User: This 81-residue minibinder is designed against a bacterial RidA family protein. How does it sit?

Target: MSRIRRAISPLVAEPPEQLWSNCLVAGGFAYITGQTAGEYILDPEASGQTGRDDQNEEYRQAKIAFQKIEALICAAGGTMADVVKLTVYVTDMKRRQGIWAARREFFSGDFPCVTLFEVSALASPEFVVEIDAIAYVGS

Starting binder: MKSKEELIKEGKELIKNIENPKGRKAMIKFIEKNIDQLPDKKRSRVEGLLMIARALVKNGSKDANKYKAIFLLILKIAKSQ

A model of the two together, with the target as the first chain:
Amino acid sequence: MSRIRRAISPLVAEPPEQLWSNCLVAGGFAYITGQTAGEYILDPEASGQTGRDDQNEEYRQAKIAFQKIEALICAAGGTMADVVKLTVYVTDMKRRQGIWAARREFFSGDFPCVTLFEVSALASPEFVVEIDAIAYVGS
Amino acid sequence: MKSKEELIKEGKELIKNIENPKGRKAMIKFIEKNIDQLPDKKRSRVEGLLMIARALVKNGSKDANKYKAIFLLILKIAKSQ
């Protein structure tokens, strides 16, 4: 029987009644539930960042999603360098460049494998991006 | 000027006192003093976490686990390649 362990970060709220897990580790891989800008109170405008589309909503929400993913991977014992796969869901494909701008802040070297989809809706109408991740945190 | 290794060591020492409100504020000031030494990508990631820490202090949060998680993650980012 495989051992599956749950990783929990104090920085990412766990669902009520444990209806899903934010992060499970099995076989050396961390599986990260899709993250959105929900429940994260960070205001990206306070970062004072460069003039490249830092007011883009896709950039703002993707940065929050990546911050949550980073916190969960750290709780699993890894770093963002351990991410092997991202799946990115957007509501407007034409605005994907803001998400790529956020991604560049979290990865260097060989970037993770990526699948990108346009979807008709996410869990709440204000969300424009959701990102899940798989990381190899192994042994 | 202190080295990256010396700064990481100092940060780990400061984390030992984060259950104390003065310790949390001291860690925030330490990060603010040194954040400009980080490369742009790391600085942006650390600034986001620092904003969360400031908000927790402003709201009077006593959740030591959140402060510890934030500060350890900041140090991990700073230490990484």

Model: Every structure and outcome here is a computer prediction, not a measurement. On binder helix 3, Lys41 hydrogen-bonds to the backbone of target Arg104 and Phe107, and Arg45 forms a salt bridge with target Glu70. Helix 4 lies across the target's Pro10–Leu11 loop and the helix bearing Glu70, Ala71 and Cys74.

User: The first trial edits the binder with Met51→Leu and Lys76→Ser. Met51 has no steady contact, while Lys76 meets target Cys74, Thr79 and the Gly78 backbone. Does binding strengthen?

Model: Yes, predicted binding strengthens, making this the running best. Ser76 only brushes those residues, and Leu51 grazes target Glu45. A small side chain may suit 76, but neither edit can take sole credit.

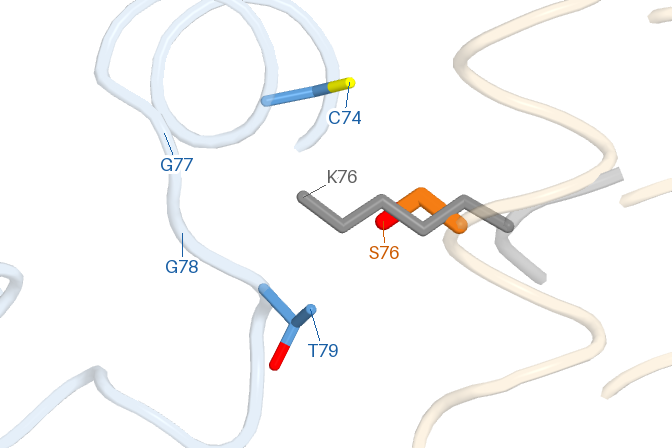
Lys76→Ser beside target Cys74, Gly78 and Thr79, with the old side chain gray, the new one orange and target residues blue. Throughout, dashed lines are the polar contacts of just the one model drawn; the discussion ignores those that don't recur across predictions.

User: Helix 4's Lys66 grazes target Pro10 and Leu11. Where does Lys66→Trp rank against the running best?

Model: Far below it in predicted binding. Trp66 rests on both and on target Ile41, but binder Lys41 loses a hydrogen bond and Ala69 leaves target Leu11. The bulky ring probably unseats the binder.

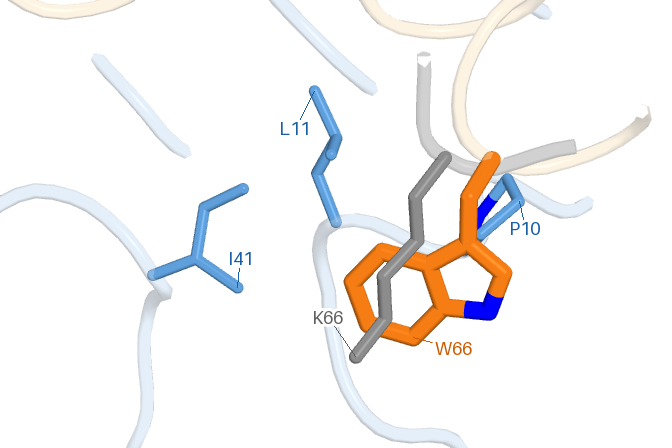
Lys66→Trp near target Pro10, Leu11 and Ile41.

User: Helix 4's Ile70 contacts target Leu11, and Ile77 target Glu70. What effect do Ile70→Ser and Ile77→Leu have?

Model: Strongly negative for predicted affinity. Ser70 only skims Leu11, Leu77 loses steady contact, and the binder shifts, breaking its Lys41 bonds to the target backbone. Lost hydrophobic support is a plausible cause.

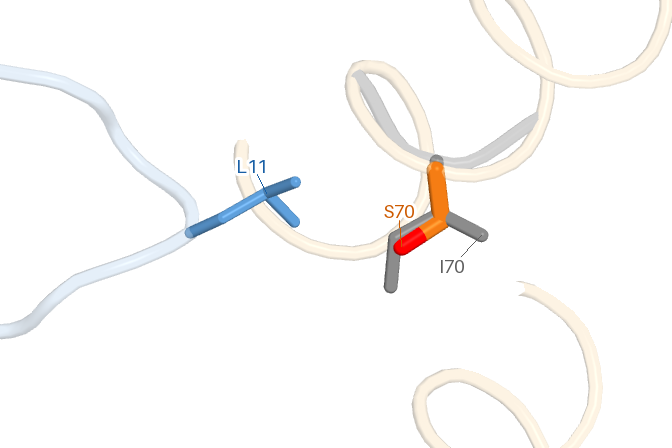
Ile70→Ser near target Leu11, with the old binder laid onto the new pose.

User: Binder Glu47 has no steady contact, and Ser76 brushes target Cys74, Gly78 and Thr79. Do Glu47→Asp and Ser76→Leu tighten the hold?

Model: No, modelled binding weakens. Asp47 stays clear, while Leu76 settles on Cys74 and Thr79 and binder Ser80 loses Thr79. Bulk at 76 may displace the helix end.

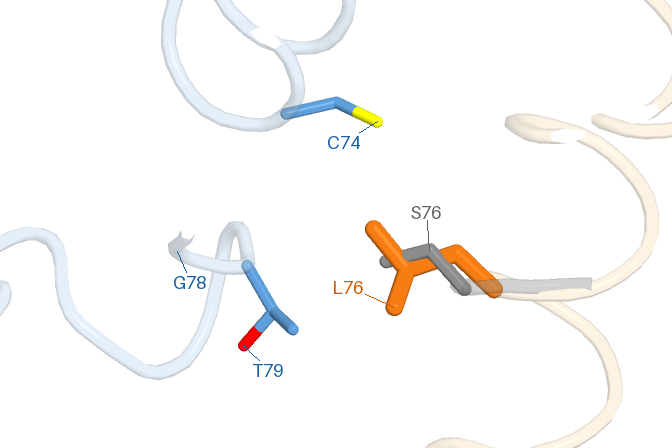
Ser76→Leu beside target Cys74, Gly78 and Thr79.

User: Helix 4's Ala69 sits on target Pro10 and Leu11, and Ile77 on target Glu70. How do Ala69→Val and Ile77→Val rank?

Model: Far below the running best, with no reliable binding arrangement predicted. Branched valine may not fit alanine's space, though either edit could be responsible.

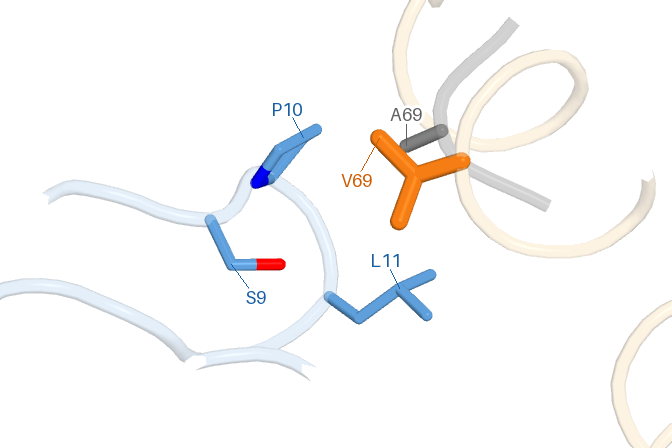
Ala69→Val near target Ser9, Pro10 and Leu11.

User: Binder Leu49 grazes target Tyr40, and Leu73 covers target Glu70, Ala71 and Cys74. Are Leu49→Val and Leu73→Val positive, negative or null?

Model: Strongly negative, by prediction. Val49 has no steady contact and Val73 loses Ala71, so the shorter side chains probably leave gaps.

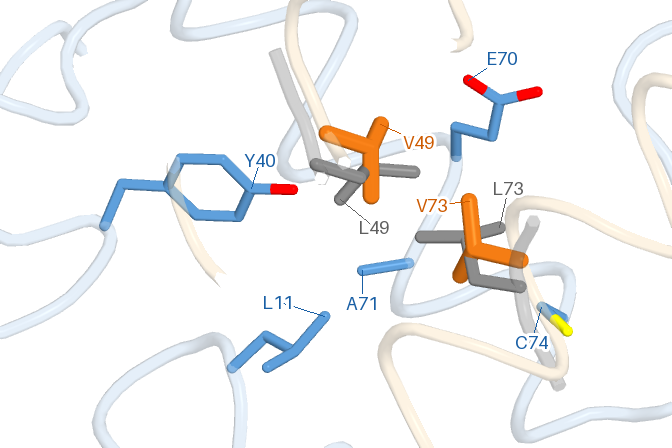
Leu49→Val and Leu73→Val near target Tyr40, Glu70, Ala71 and Cys74.

User: Now Leu73→Val comes with Leu56→Val, at a helix 3 position without steady contact. Is binding stronger?

Model: No, it is predicted to weaken. Val73 keeps leucine's partners and Val56 stays clear, so contacts don't explain the drop. Both pairings hint that 73 prefers leucine, without isolating it.

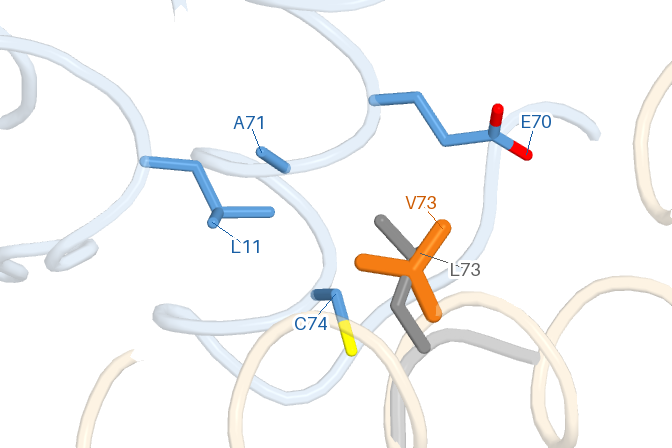
Leu73→Val near target Glu70, Ala71 and Cys74.

User: Helix 3's Ile52 leans on target Ile41 and Ala46. Where does Ile52→Ala rank?

Model: Above the running best in predicted binding, so it carries forward. Ala52 keeps Ile41, and binder Leu49 gains target Leu42. Less bulk probably lets this loop nestle against the helix.

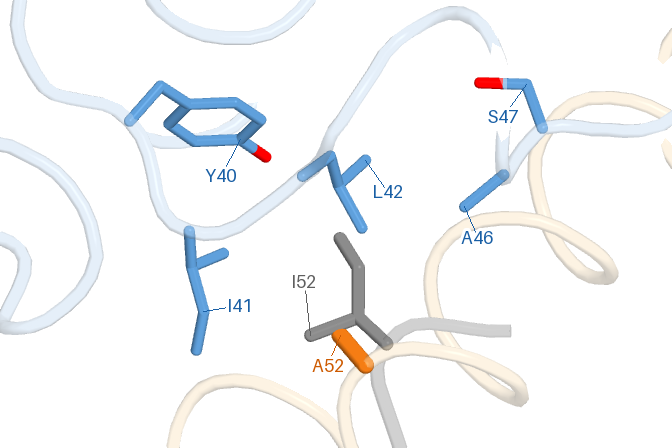
Ile52→Ala beside target Ile41, Leu42 and Ala46.

User: Binder Arg45 pairs with target Glu70 and lies on Phe106, while binder Asn65 grazes target Pro10. What do Arg45→Gln and Asn65→Met do?

Model: The predicted effect is strongly negative, and the complex has no dependable arrangement. Neutral glutamine cannot form the salt bridge, a likely cause, though Met65 may contribute.

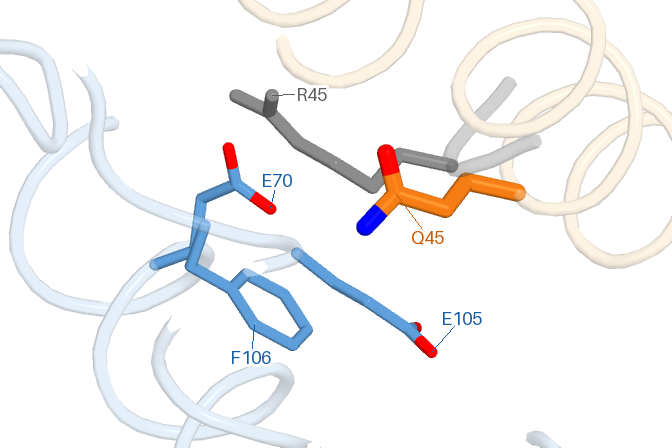
Arg45→Gln near target Glu70, Glu105 and Phe106.

User: Does Asn65→Asp, at that light helix 4 contact with target Pro10, strengthen binding?

Model: No, predicted binding stays roughly where it was, and Asn65 remains. The similarly sized aspartate grazes Pro10 just as lightly.

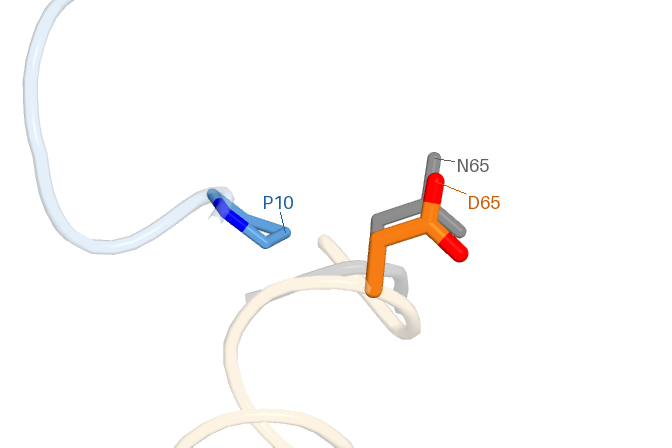
Asn65→Asp beside target Pro10.

User: Binder Leu51 now lacks steady contact, and Ile70 rests on target Leu11. How do Leu51→Ala and Ile70→Arg rank?

Model: Far below the running best, as modelled. Ala51 stays clear, while Arg70 reaches target Leu11, Leu42 and the Ile41 backbone. Placing a charge among these hydrophobic residues may cost more than its hydrogen bond returns.

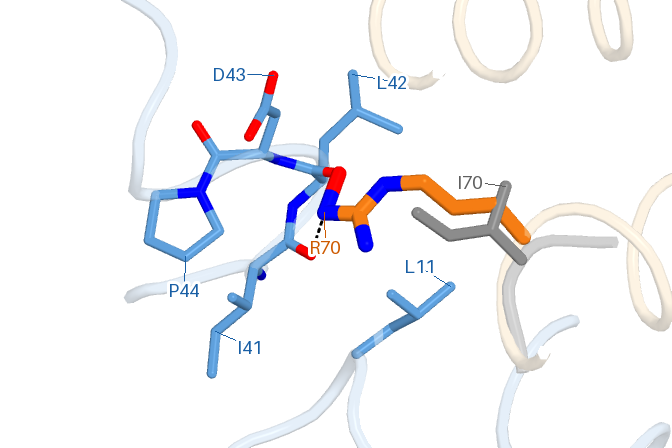
Ile70→Arg near target Leu11, Ile41 and Leu42.

User: What is the effect of Leu73→Phe, where the binder covers target Glu70, Ala71 and Cys74?

Model: Strongly negative: the prediction yields no trustworthy complex. The rigid ring is probably too large here.

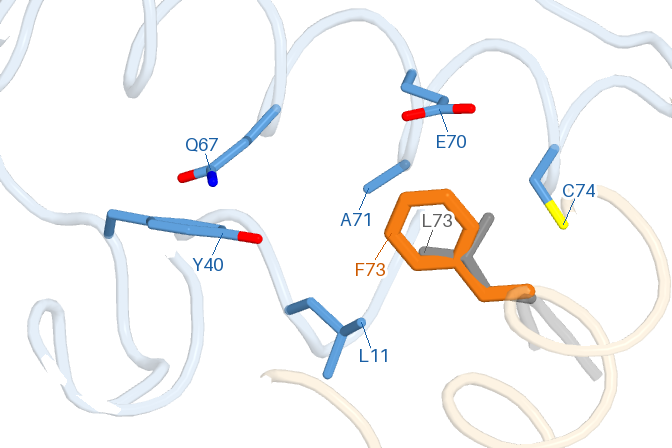
Leu73→Phe near target Glu70, Ala71 and Cys74.

User: Helix 3's Leu49 rests on target Leu42. Does Leu49→Asn improve the grip?

Model: No, computed binding weakens. Asn49 only skims Leu42, and a short polar amide is likely a poor partner for leucine.

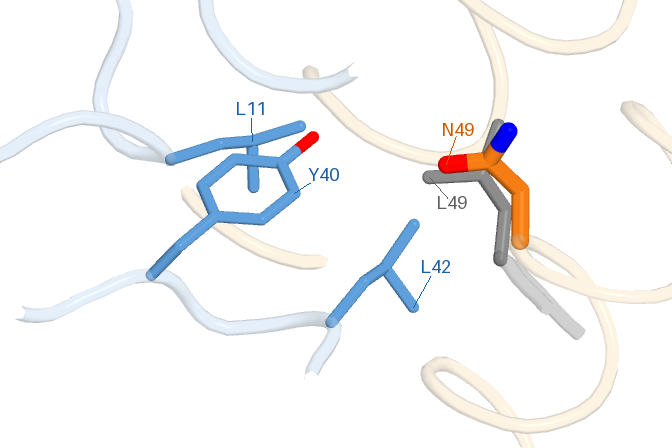
Leu49→Asn near target Tyr40 and Leu42.

User: Where do Arg45→Asn and Leu49→Val rank, altering both the salt bridge to target Glu70 and the contact with target Leu42?

Model: Far below the running best in predicted binding. Val49 keeps Leu42, but Asn45 merely brushes target Glu105 and Phe106. The missing salt bridge is the likelier culprit.

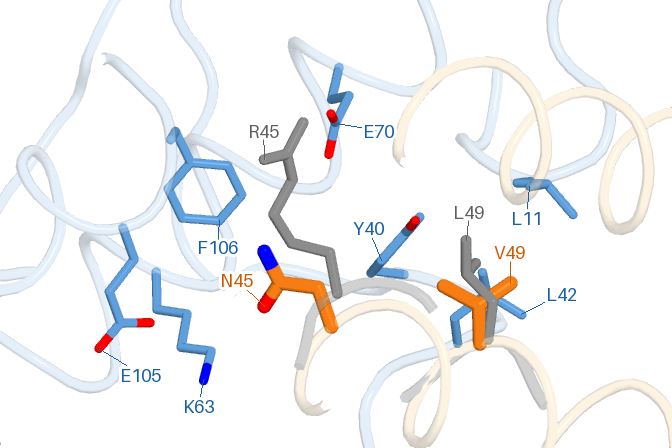
Arg45→Asn and Leu49→Val near target Leu42, Glu70, Glu105 and Phe106.

User: Helix 3's Gly48 grazes target Leu42, and Leu51 has no steady partner. What effect do Gly48→Phe and Leu51→Met have?

Model: Positive for predicted affinity, and both carry forward. Phe48 lies against target Tyr40, Leu42 and Gln67, although binder Leu49 loses Leu42. Met51 brushes target Ala46 and Gly48. The ring plausibly fills empty space, but its contribution isn't isolated.

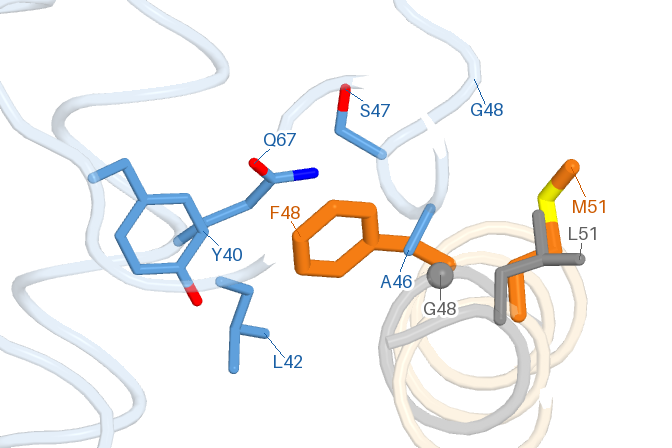
Gly48→Phe and Leu51→Met near target Tyr40, Leu42, Ala46 and Gln67.

User: Binder Arg45 still meets target Glu70 and Phe106. Does Arg45→Thr strengthen binding?

Model: No, predicted binding gets far weaker, with no convincing placement. This lone edit shows that the position matters, probably through arginine's charge and reach.

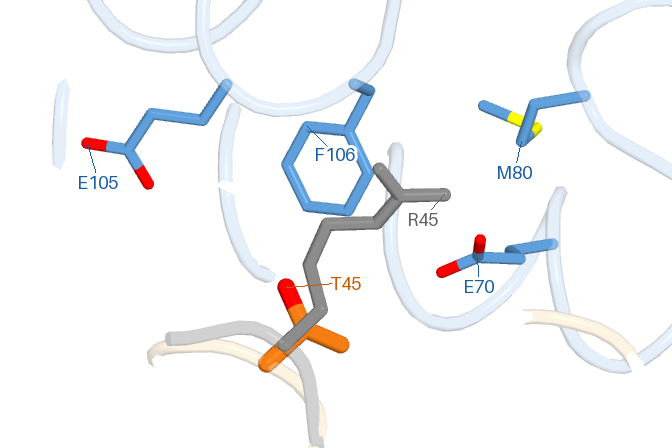
Arg45→Thr near target Glu70, Glu105 and Phe106.

User: Binder Ala52 now touches target Leu42. How does Ala52→Val rank?

Model: Below the running best in modelled binding. Val52 keeps that contact but, like isoleucine, may crowd the loop.

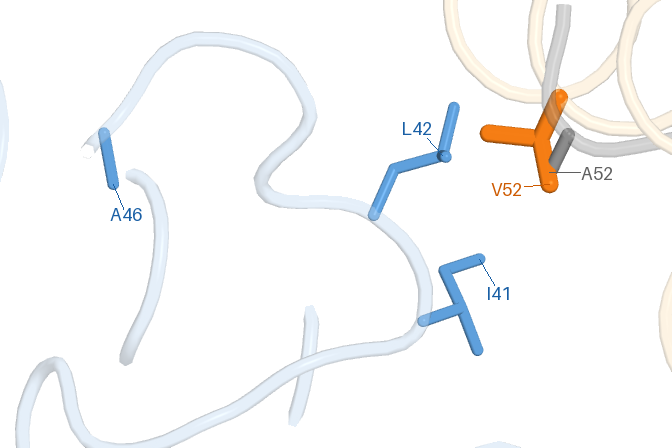
Ala52→Val beside target Ile41, Leu42 and Ala46.

User: Binder Asn65 now rests fully on target Pro10. What does Asn65→Asp do in this setting?

Model: The predicted effect is positive, giving a new running best. Asp65 keeps the same contact, so contacts don't explain the gain. The edit was neutral earlier, which suggests its value depends on the surrounding design.

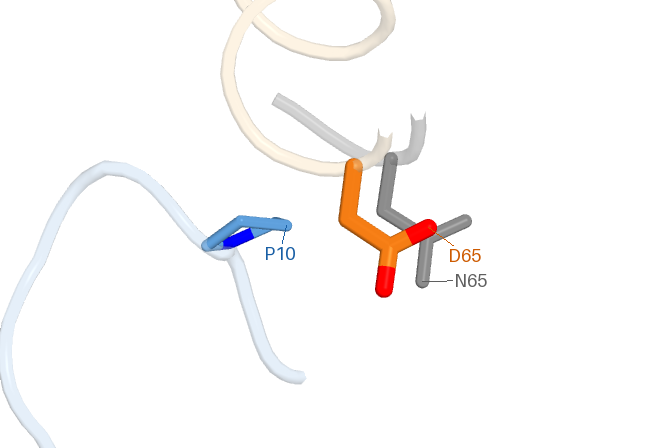
Asn65→Asp beside target Pro10.

User: Binder Asp65 sits on target Pro10, and Ile77 on target Glu70. Do Asp65→Phe and Ile77→Leu strengthen the hold?

Model: No, predicted binding is far weaker, and no credible complex emerges. The ring may crowd Pro10, but Leu77 also featured in an earlier large drop, so the cause is unresolved.

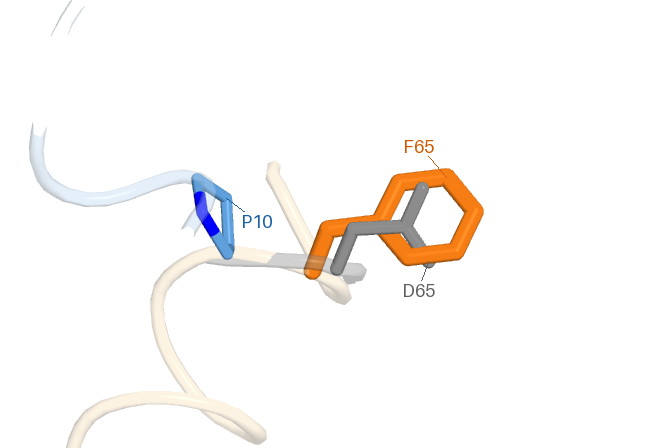
Asp65→Phe beside target Pro10.

User: Which design is best overall, and what does this target want?

Model: The best carries Gly48→Phe, Ile52→Ala, Asn65→Asp and Lys76→Ser, with position 51 back to methionine. It is predicted to bind far better than the start, with a confidently modelled interface.

Final binder: MKSKEELIKEGKELIKNIENPKGRKAMIKFIEKNIDQLPDKKRSRVEFLLMAARALVKNGSKDADKYKAIFLLILSIAKSQ

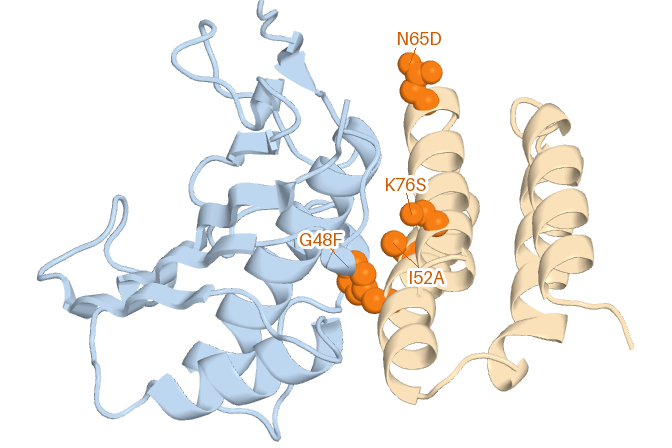
The final complex, with the target pale blue, the binder pale orange and side chains differing from the start as orange spheres.

On binder helix 3, the predictions favor long, positive side chains: Arg45 for target Glu70 and Phe106, and Lys41, never itself edited, for the backbone of target Arg104 and Phe107. They favor aromatic Phe48 against target Tyr40, Ile41 and Gln67, with hydrophobic Leu49 and small Ala52 nearby.

On helix 4, they favor Leu73 over target Glu70, Ala71 and Cys74, and aspartate at 65 by target Pro10. Paired edits give less certain support to Ala69 and Ile70 on the target's Pro10–Leu11 loop, a small residue at 76, and Ile77 on target Glu70.

They disfavor neutral replacements at binder position 45, extra bulk at 52, 66 or 73, and polar side chains at 49 and probably 70. Added contacts alone do not ensure better predicted binding, especially when they disturb existing ones.